Fitting an antibody to a Delftia DUF4259 protein

A surface that mixes oily side chains with charged ones poses a chemical problem. Covering the oily parts is favorable, but stripping water from a nearby charge is costly unless the binder supplies a partner for it. This site on a DUF4259 domain-containing protein from Delftia is such a surface, with leucines and prolines lying among arginines and glutamates.

The target sequence: MGTWSTEIFGNDESFHWLGLLERKKDYSLIRESFEEINVAKDSYIEIDLASGALAAAEVIAQAYGHPGSSINIVERIAEWLEFDCIESPSPDLLPMARLAVGRVLRPPCEALEGWQSVEDLEEWCQHVRALQARLNMVS

The starting antibody Fv, heavy and light variable domains: VH: QVQLVQSGSEVKKPGASVTVSCKASGYSVLAYPYHWVRQAPGQGLEWIGWIFLILGDTNYGQKFEDRVSMTRETSISTAYMELRSLRSDDTAVYYCLTLVYTPDTATDYWGQGTLVTVSS VL: DIQMTQSPSTLSASVGDRVTITCRASQTVDDDLAWYQQKPGKAPNILIYKASNLANGVPARFSGGGSGTEFTLTISGLQPDDFATYYCQQSFLDTWTFGQGTKVEIK

Modelled complex:
Amino acid sequence: MGTWSTEIFGNDESFHWLGLLERKKDYSLIRESFEEINVAKDSYIEIDLASGALAAAEVIAQAYGHPGSSINIVERIAEWLEFDCIESPSPDLLPMARLAVGRVLRPPCEALEGWQSVEDLEEWCQHVRALQARLNMVS
Amino acid sequence: QVQLVQSGSEVKKPGASVTVSCKASGYSVLAYPYHWVRQAPGQGLEWIGWIFLILGDTNYGQKFEDRVSMTRETSISTAYMELRSLRSDDTAVYYCLTLVYTPDTATDYWGQGTLVTVSS
Amino acid sequence: DIQMTQSPSTLSASVGDRVTITCRASQTVDDDLAWYQQKPGKAPNILIYKASNLANGVPARFSGGGSGTEFTLTISGLQPDDFATYYCQQSFLDTWTFGQGTKVEIK
């Protein structure tokens, strides 16, 4: 279980989460991912919770027409949205996603820790901020 | 080992500005906001604000909003606090600090403090 | 701004005593309250976070209690090393306010 890039899906936790999503036909995993992090308040956020929340938020951003930049990930999400999922996202998932992404960027959060350099942490934060911006483009 | 090292003491005249720096060692503390707190001679602690170095976000105490600016240089892990329009009651020791949380505990790291004296 | 009021301002006690310091907030701060110790000539250090949790390396004779608007710091079995000034501090909504401090003097 490793990390190979600063992109949101540049790690095993996010890929594992996506694999779990691909076995679903609805938004229940996405909703659970947001609910778990959004009730945490000031509690320490562990990496699996943070990674799942960001991955879920990428799916929501793409469902509303604002995909990320990783072609392989975009194609897998698009396949799930078009062929596997039987419903559209409930409107309340969007504000839940916005809140969850904001929480990941707020300490204490394990996703903010363990980077080998300041430059890698900054780059990862830029990716999360870009996701945050894409979620905010939805009207 | 985490260490916060602040710039040296300063003597200023009323109306001037001062900038205090705080350099961090250790990458783990960069994931947490840096707070600035001051203590006038014989007085209690007073919060000035915080800056999150990686993102550049700031939050200032209401008393200081009009006179304080916090900036950073992430490449050298350094926070800066500028206080403008100094007056004699700004004479204090200025501390930077960060709080680091784990699931089971918390640890605070304080700079050594910087004495700023404002006198005519 | 949330105001934090400590009582007493000063207390005198003997080694071995149990002492309690009270902190009141002008509005609820939930459990977002910390206690700090400061010895003369030194920076403060955290004792308690989230109202009742001991910070790293803090002796078990320190304990915190309360929630909302009323909080206590208790030192059970006061030691000579506990001569210091104690501050409560709220962190509700990402702003901080310190109490005015309580000086503990060892008889």

Every structure and outcome here came from prediction, and none was measured at the bench. Residues are numbered sequentially along each chain, without an antibody numbering scheme.

At the start, the first two heavy-chain binding loops, CDR-H1 and CDR-H2, covered a target loop around P107 and a helical stretch from V118 to R129. CDR-H3 reached target P108 and Y44, while light-chain K50 formed a salt bridge with target D42. A script chose the substitutions, making each candidate from the running best.

The first candidate carried heavy-chain I54R in CDR-H2, where the isoleucine lay against target L121, E122 and C125. It ranked worse than the start and was dropped. No reliable pose emerged, but a charged side chain was probably a poor match for that largely nonpolar patch, even with a glutamate nearby.

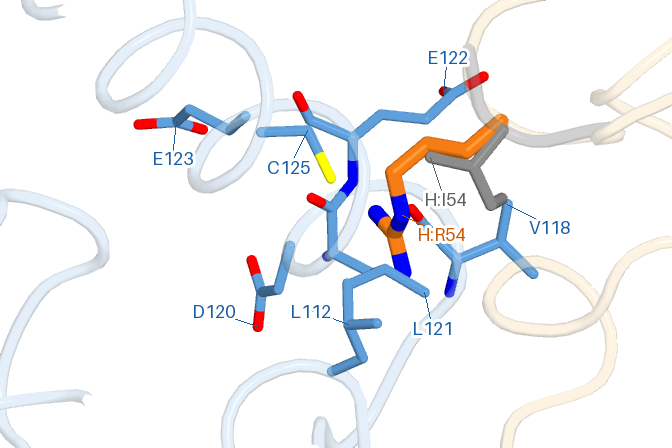
Heavy-chain I54R laid onto the earlier pose, with the old side chain gray, the new one orange and target residues, including L121, E122 and C125, blue. These views use one predicted model apiece and draw its polar contacts as dashes; the text counts only contacts that most of the models share.

Next came heavy-chain F52Y and D57E together, both in CDR-H2. The phenylalanine had rested on target P107, and the aspartate had paired with target R129. Predicted affinity rose, making this the running best. The tyrosine kept the proline contact and hydrogen-bonded to the backbone of target L105, while the longer glutamate paired with target R106. Either could have outweighed the packing that neighboring residues lost on target E122 and C125, so neither substitution could take the credit alone.

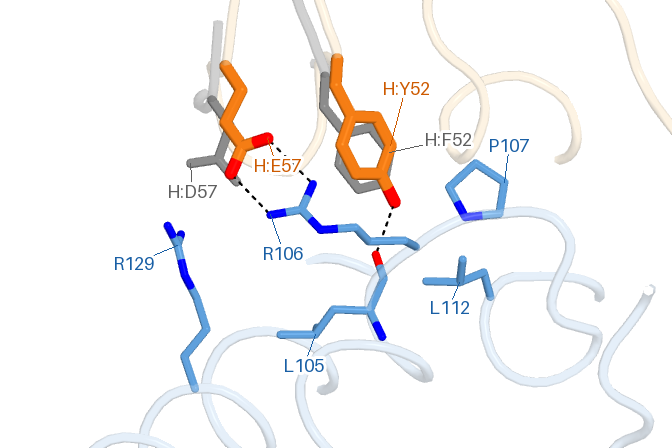
Heavy-chain F52Y and D57E with target L105, R106, P107 and R129.

Heavy-chain L55A shortened a CDR-H2 leucine that leaned on target R129. The modelled interaction got much weaker, and the leucine stayed. The variant could not be placed with confidence. An arginine has a hydrocarbon stem beneath its charged tip, and alanine may have been too short to cover it.

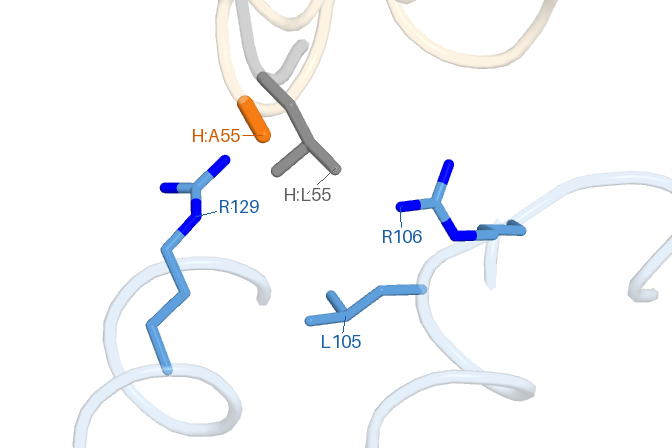
Heavy-chain L55A near target L105, R106 and R129.

In CDR-H1, heavy-chain Y32G removed a tyrosine that touched target P107 and hydrogen-bonded to E113. This candidate ranked far worse and was discarded. With no dependable structure, the reason remained a guess: aromatic rings sit well on prolines, and glycine both gives up that surface and loosens the backbone.

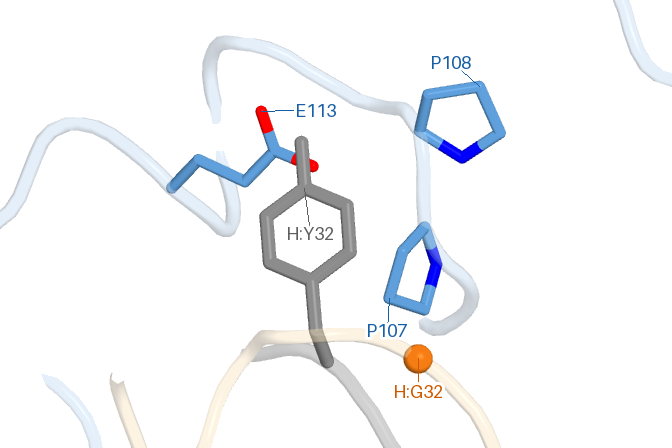
Heavy-chain Y32G beside target P107, P108 and E113.

Heavy-chain Y27H changed another CDR-H1 tyrosine, this one lying along target Q116, S117 and V118. Predicted affinity was about the same, so the running best kept its tyrosine. The histidine still touched Q116 and made a hydrogen bond to the backbone of target W115, which perhaps offset the smaller ring's reduced packing.

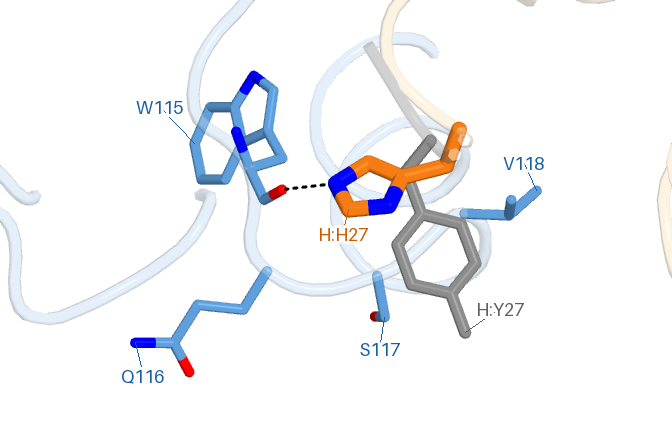
Heavy-chain Y27H with target W115, Q116, S117 and V118.

The following candidate combined heavy-chain L30V in CDR-H1 with I54M in CDR-H2. The leucine had contacted target V118, and the isoleucine target L121 and C125. The pair was predicted to stabilize the complex, and both were carried forward. Valine had no consistent contact with the target, whereas methionine spanned L121, E122 and C125. The benefit might have come from methionine's flexible reach, from less bulk at position 30, or from both.

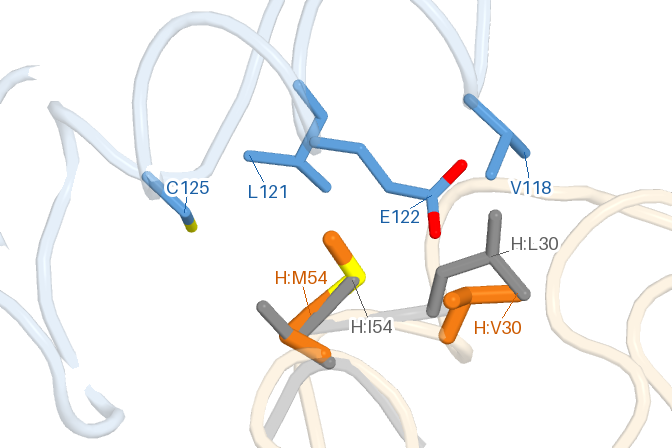
Heavy-chain L30V and I54M with target V118, L121, E122 and C125.

Heavy-chain Y32H put a smaller, more polar ring in place of the tyrosine, which now lay on target P107 and P108. Predicted affinity fell sharply, and the substitution was rejected. There was no trustworthy pose to inspect, but the result suggested that a ring alone was not enough, and that tyrosine's size or chemistry mattered beside the prolines.

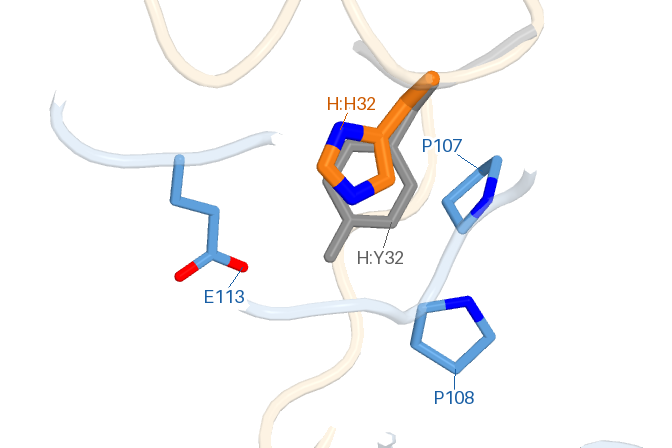
Heavy-chain Y32H near target P107, P108 and E113.

Heavy-chain V30L restored the original leucine where the valine had been making no lasting target contact. The candidate ranked worse, so valine remained. Leucine touched target V118 and L121, and heavy-chain T74, in the framework, traded packing on target E122 for a hydrogen bond to it. Those contacts did not explain the loss, although the larger residue may have crowded the loop against the helix. The reversal did isolate position 30: with methionine at 54, the predictions preferred valine even though it touched less.

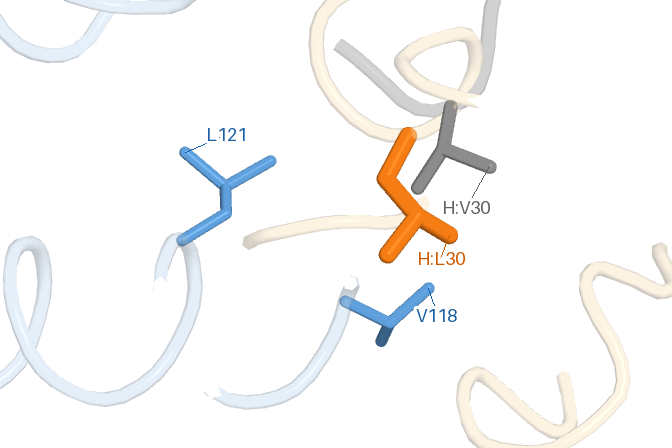
Heavy-chain V30L beside target V118 and L121.

Heavy-chain Y32N and T102Y were then tried together. The tyrosine at 32 had covered target P107 and P108, while the CDR-H3 threonine only grazed target Y44. The modelled interaction got weaker, and neither was kept. Asparagine just brushed P107, and the new tyrosine at 102 had no more than a glancing contact with Y44. Lost proline packing was the likelier cause, in line with the other replacements at 32, though the two effects could not be separated.

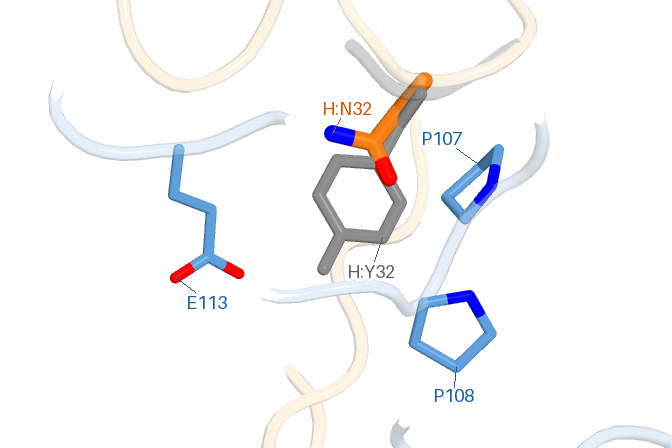
Heavy-chain Y32N with target P107, P108 and E113.

Heavy-chain Y52W enlarged the CDR-H2 ring that lay against target R106 and P107 and hydrogen-bonded to the L105 backbone. The substitution was expected to hurt badly and was set aside. The prediction settled on no clear pose. Tryptophan's fused rings may simply have been too large for a space that had held phenylalanine and tyrosine.

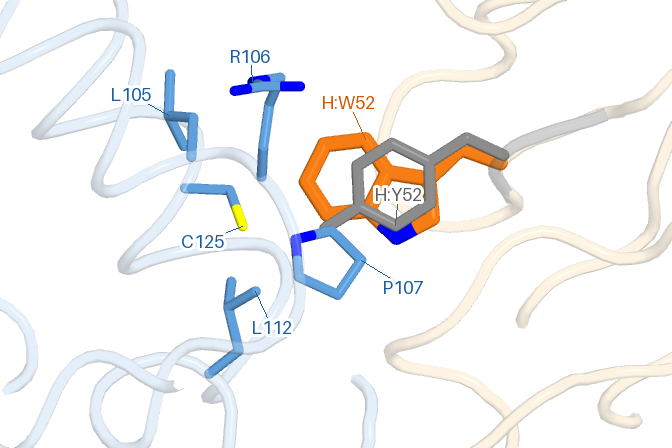
Heavy-chain Y52W among target L105, R106, P107 and L112.

With heavy-chain M54N, a short amide replaced the methionine lying across target L121, E122 and C125. This was predicted to destabilize the complex greatly, and the running best stood. The variant's position was uncertain, but asparagine and arginine now pointed the same way: this part of the helix seemed to want a hydrophobic partner.

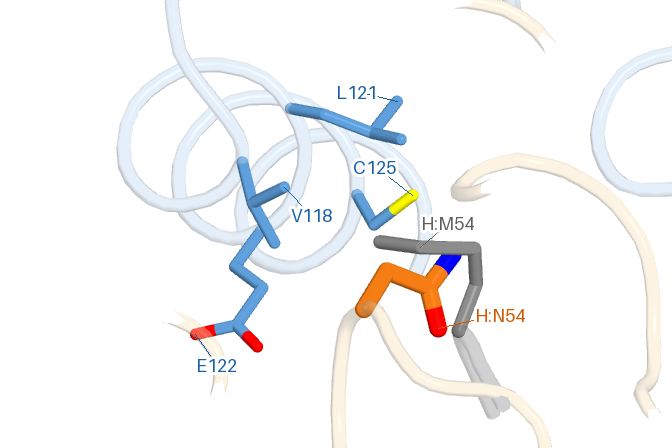
Heavy-chain M54N near target V118, L121, E122 and C125.

Heavy-chain Y52F took the hydroxyl off the tyrosine that bonded to the target L105 backbone and touched R106 and P107. It ranked far worse, so tyrosine was retained. No convincing pose was available. Losing the hydrogen bond was a plausible cause, but only in these surroundings, since the starting design had been modelled in contact with the target with phenylalanine here.

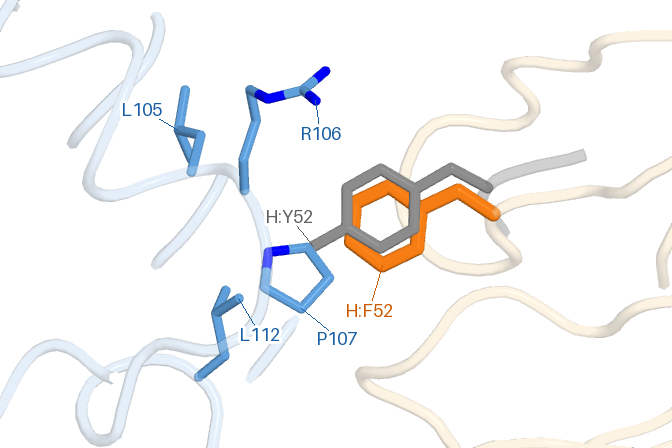
Heavy-chain Y52F with target L105, R106, P107 and L112.

Heavy-chain P33D introduced an acid into CDR-H1, replacing a proline that only skimmed target P107. The modelled interaction got stronger, and this became the running best. The aspartate formed a salt bridge with target R106, and nearby contacts rearranged. Heavy-chain Y27 left target V118 for E113 and G114, and heavy-chain S28 also met E113. Meanwhile, heavy-chain Y32 lost its packing on target P107, and heavy-chain M54 came away from target E122. The gain could have reflected the new charge pair, a loop freed from proline's constraint, or both.

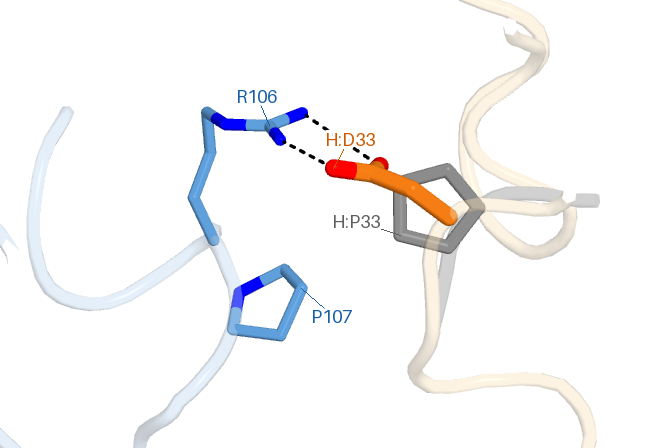
Heavy-chain P33D beside target R106 and P107.

Heavy-chain M54I brought back the starting residue at a point when methionine touched target L112, L121 and C125. Predicted affinity rose, and isoleucine was carried forward. It sat against target L121 and E122, a shift that did not obviously account for the gain. Its stiffer, branched side chain may have suited the rearranged interface. The result also cast doubt on how much methionine had contributed when it arrived alongside L30V.

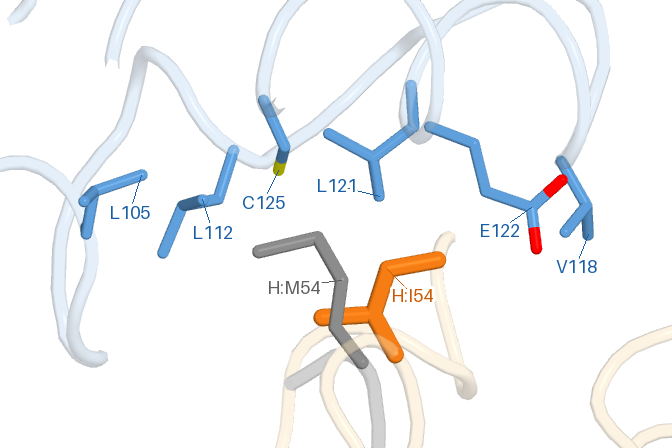
Heavy-chain M54I among target L112, L121, E122 and C125.

Another candidate paired heavy-chain D33R with I54L, reversing the charge that faced target R106 and reshaping the side chain on target L121 and E122. It ranked about level with the running best and was not adopted. The arginine lay on target P107 with its positive charge close to R106, and the leucine touched L121 and C125. Heavy-chain E57 lost its salt bridge to R106, heavy-chain Y52 and L55 gave up some packing, and light-chain D94 came near target D42, another acid.

Those mostly unfavorable changes did not explain an even result. New packing from either substitution may have compensated, or part of the value of P33D may have lain in removing the proline. In this combination, at least, an acid at position 33 was dispensable.

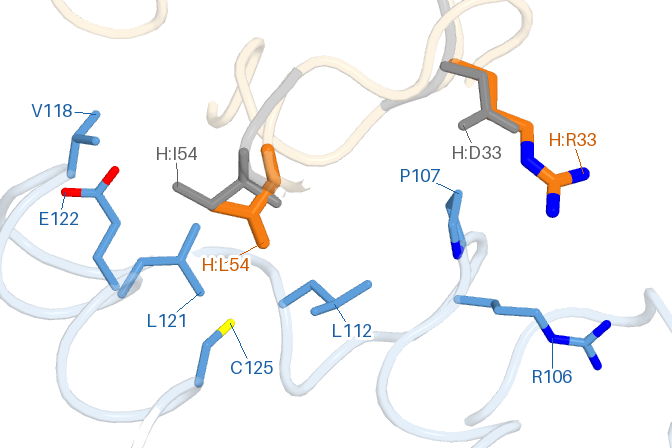
Heavy-chain D33R and I54L with target R106, P107, L121, E122 and C125.

Heavy-chain Y52F came up again, now alongside heavy-chain D33 and I54. As before, the tyrosine touched target R106 and P107 and bonded to the L105 backbone. This time the substitution was expected to help, and it joined the running best. Phenylalanine nestled among target L105, P107 and L112, while heavy-chain Y27 lost its contact with target E113 and a hydrogen bond to the G114 backbone. The two Y52F candidates differed only at positions 33 and 54, so those changes had probably let the ring settle into a nonpolar spot where it needed no hydroxyl.

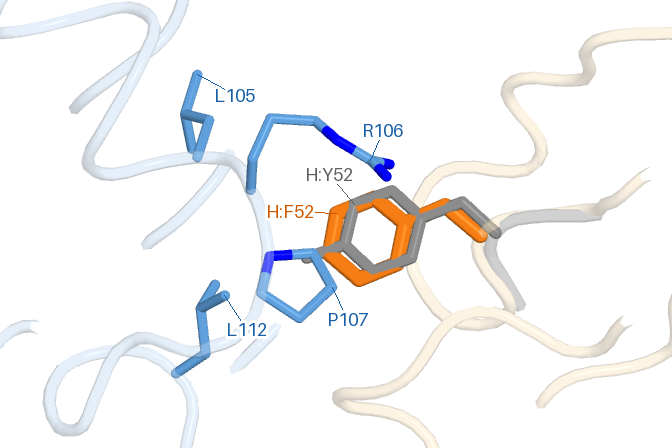
Heavy-chain Y52F beside target L105, R106, P107 and L112.

Heavy-chain A31G removed a CDR-H1 methyl group that rested on target L112. Predicted affinity fell, and alanine was kept. Glycine made only faint contact with target P107, L112 and L121, although heavy-chain Y32 gained packing and a hydrogen bond with target E113. Apparently that did not make up for the lost hydrophobic contact or the added flexibility.

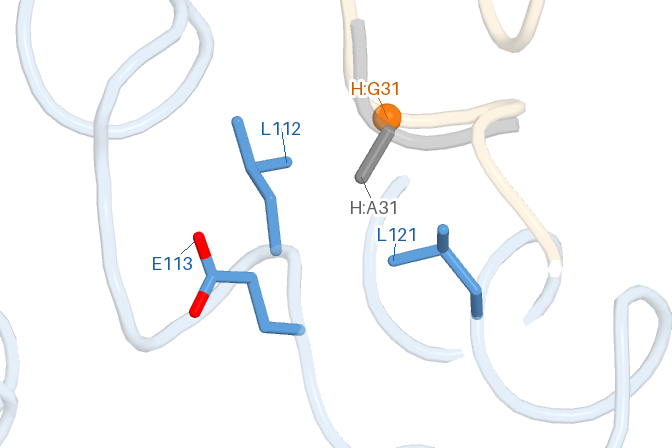
Heavy-chain A31G near target L112, E113 and L121.

The best design overall was the one produced by the second Y52F substitution: VH: QVQLVQSGSEVKKPGASVTVSCKASGYSVVAYDYHWVRQAPGQGLEWIGWIFLILGETNYGQKFEDRVSMTRETSISTAYMELRSLRSDDTAVYYCLTLVYTPDTATDYWGQGTLVTVSS VL: DIQMTQSPSTLSASVGDRVTITCRASQTVDDDLAWYQQKPGKAPNILIYKASNLANGVPARFSGGGSGTEFTLTISGLQPDDFATYYCQQSFLDTWTFGQGTKVEIK

It ranked far better than the start, and its interface was predicted with confidence. Because positions 52 and 54 had returned to their original residues, it differed only by heavy-chain L30V, P33D and D57E. In its modelled complex, heavy-chain D33 paired with target R106, while heavy-chain E57 paired with target R129.

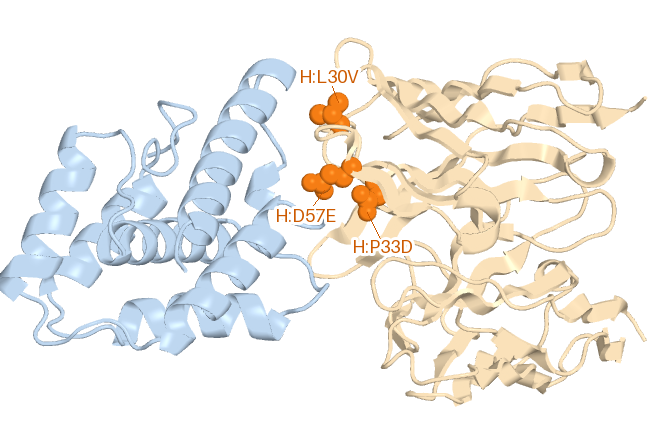
The whole final complex, with the target pale blue, the binder pale orange and the side chains that differ from the start as orange spheres.

Against this target, the predictions favored a hydrophobic center built from heavy-chain F52, I54 and L55, covering target L105, P107, L112, L121 and C125. Position 52 suited a single aromatic ring, with the choice of phenylalanine or tyrosine depending on its neighbors. Position 54 suited a nonpolar side chain, and 55 did much better with leucine than alanine. In CDR-H1, they favored valine at 30, alanine at 31 and tyrosine at 32, although that tyrosine was tested only before P33D and was not among the final contacts. Acids at heavy-chain 33 and 57 complemented the target's arginines, but neither was shown to be essential.

The heavy-chain choices that the predictions disfavored were arginine or asparagine at 54, tryptophan at 52, leucine at 30, and smaller residues at 31, 32 or 55. These preferences came from particular surroundings, and as Y52F showed, a rejected substitution could be worth another try once the residues around it had changed.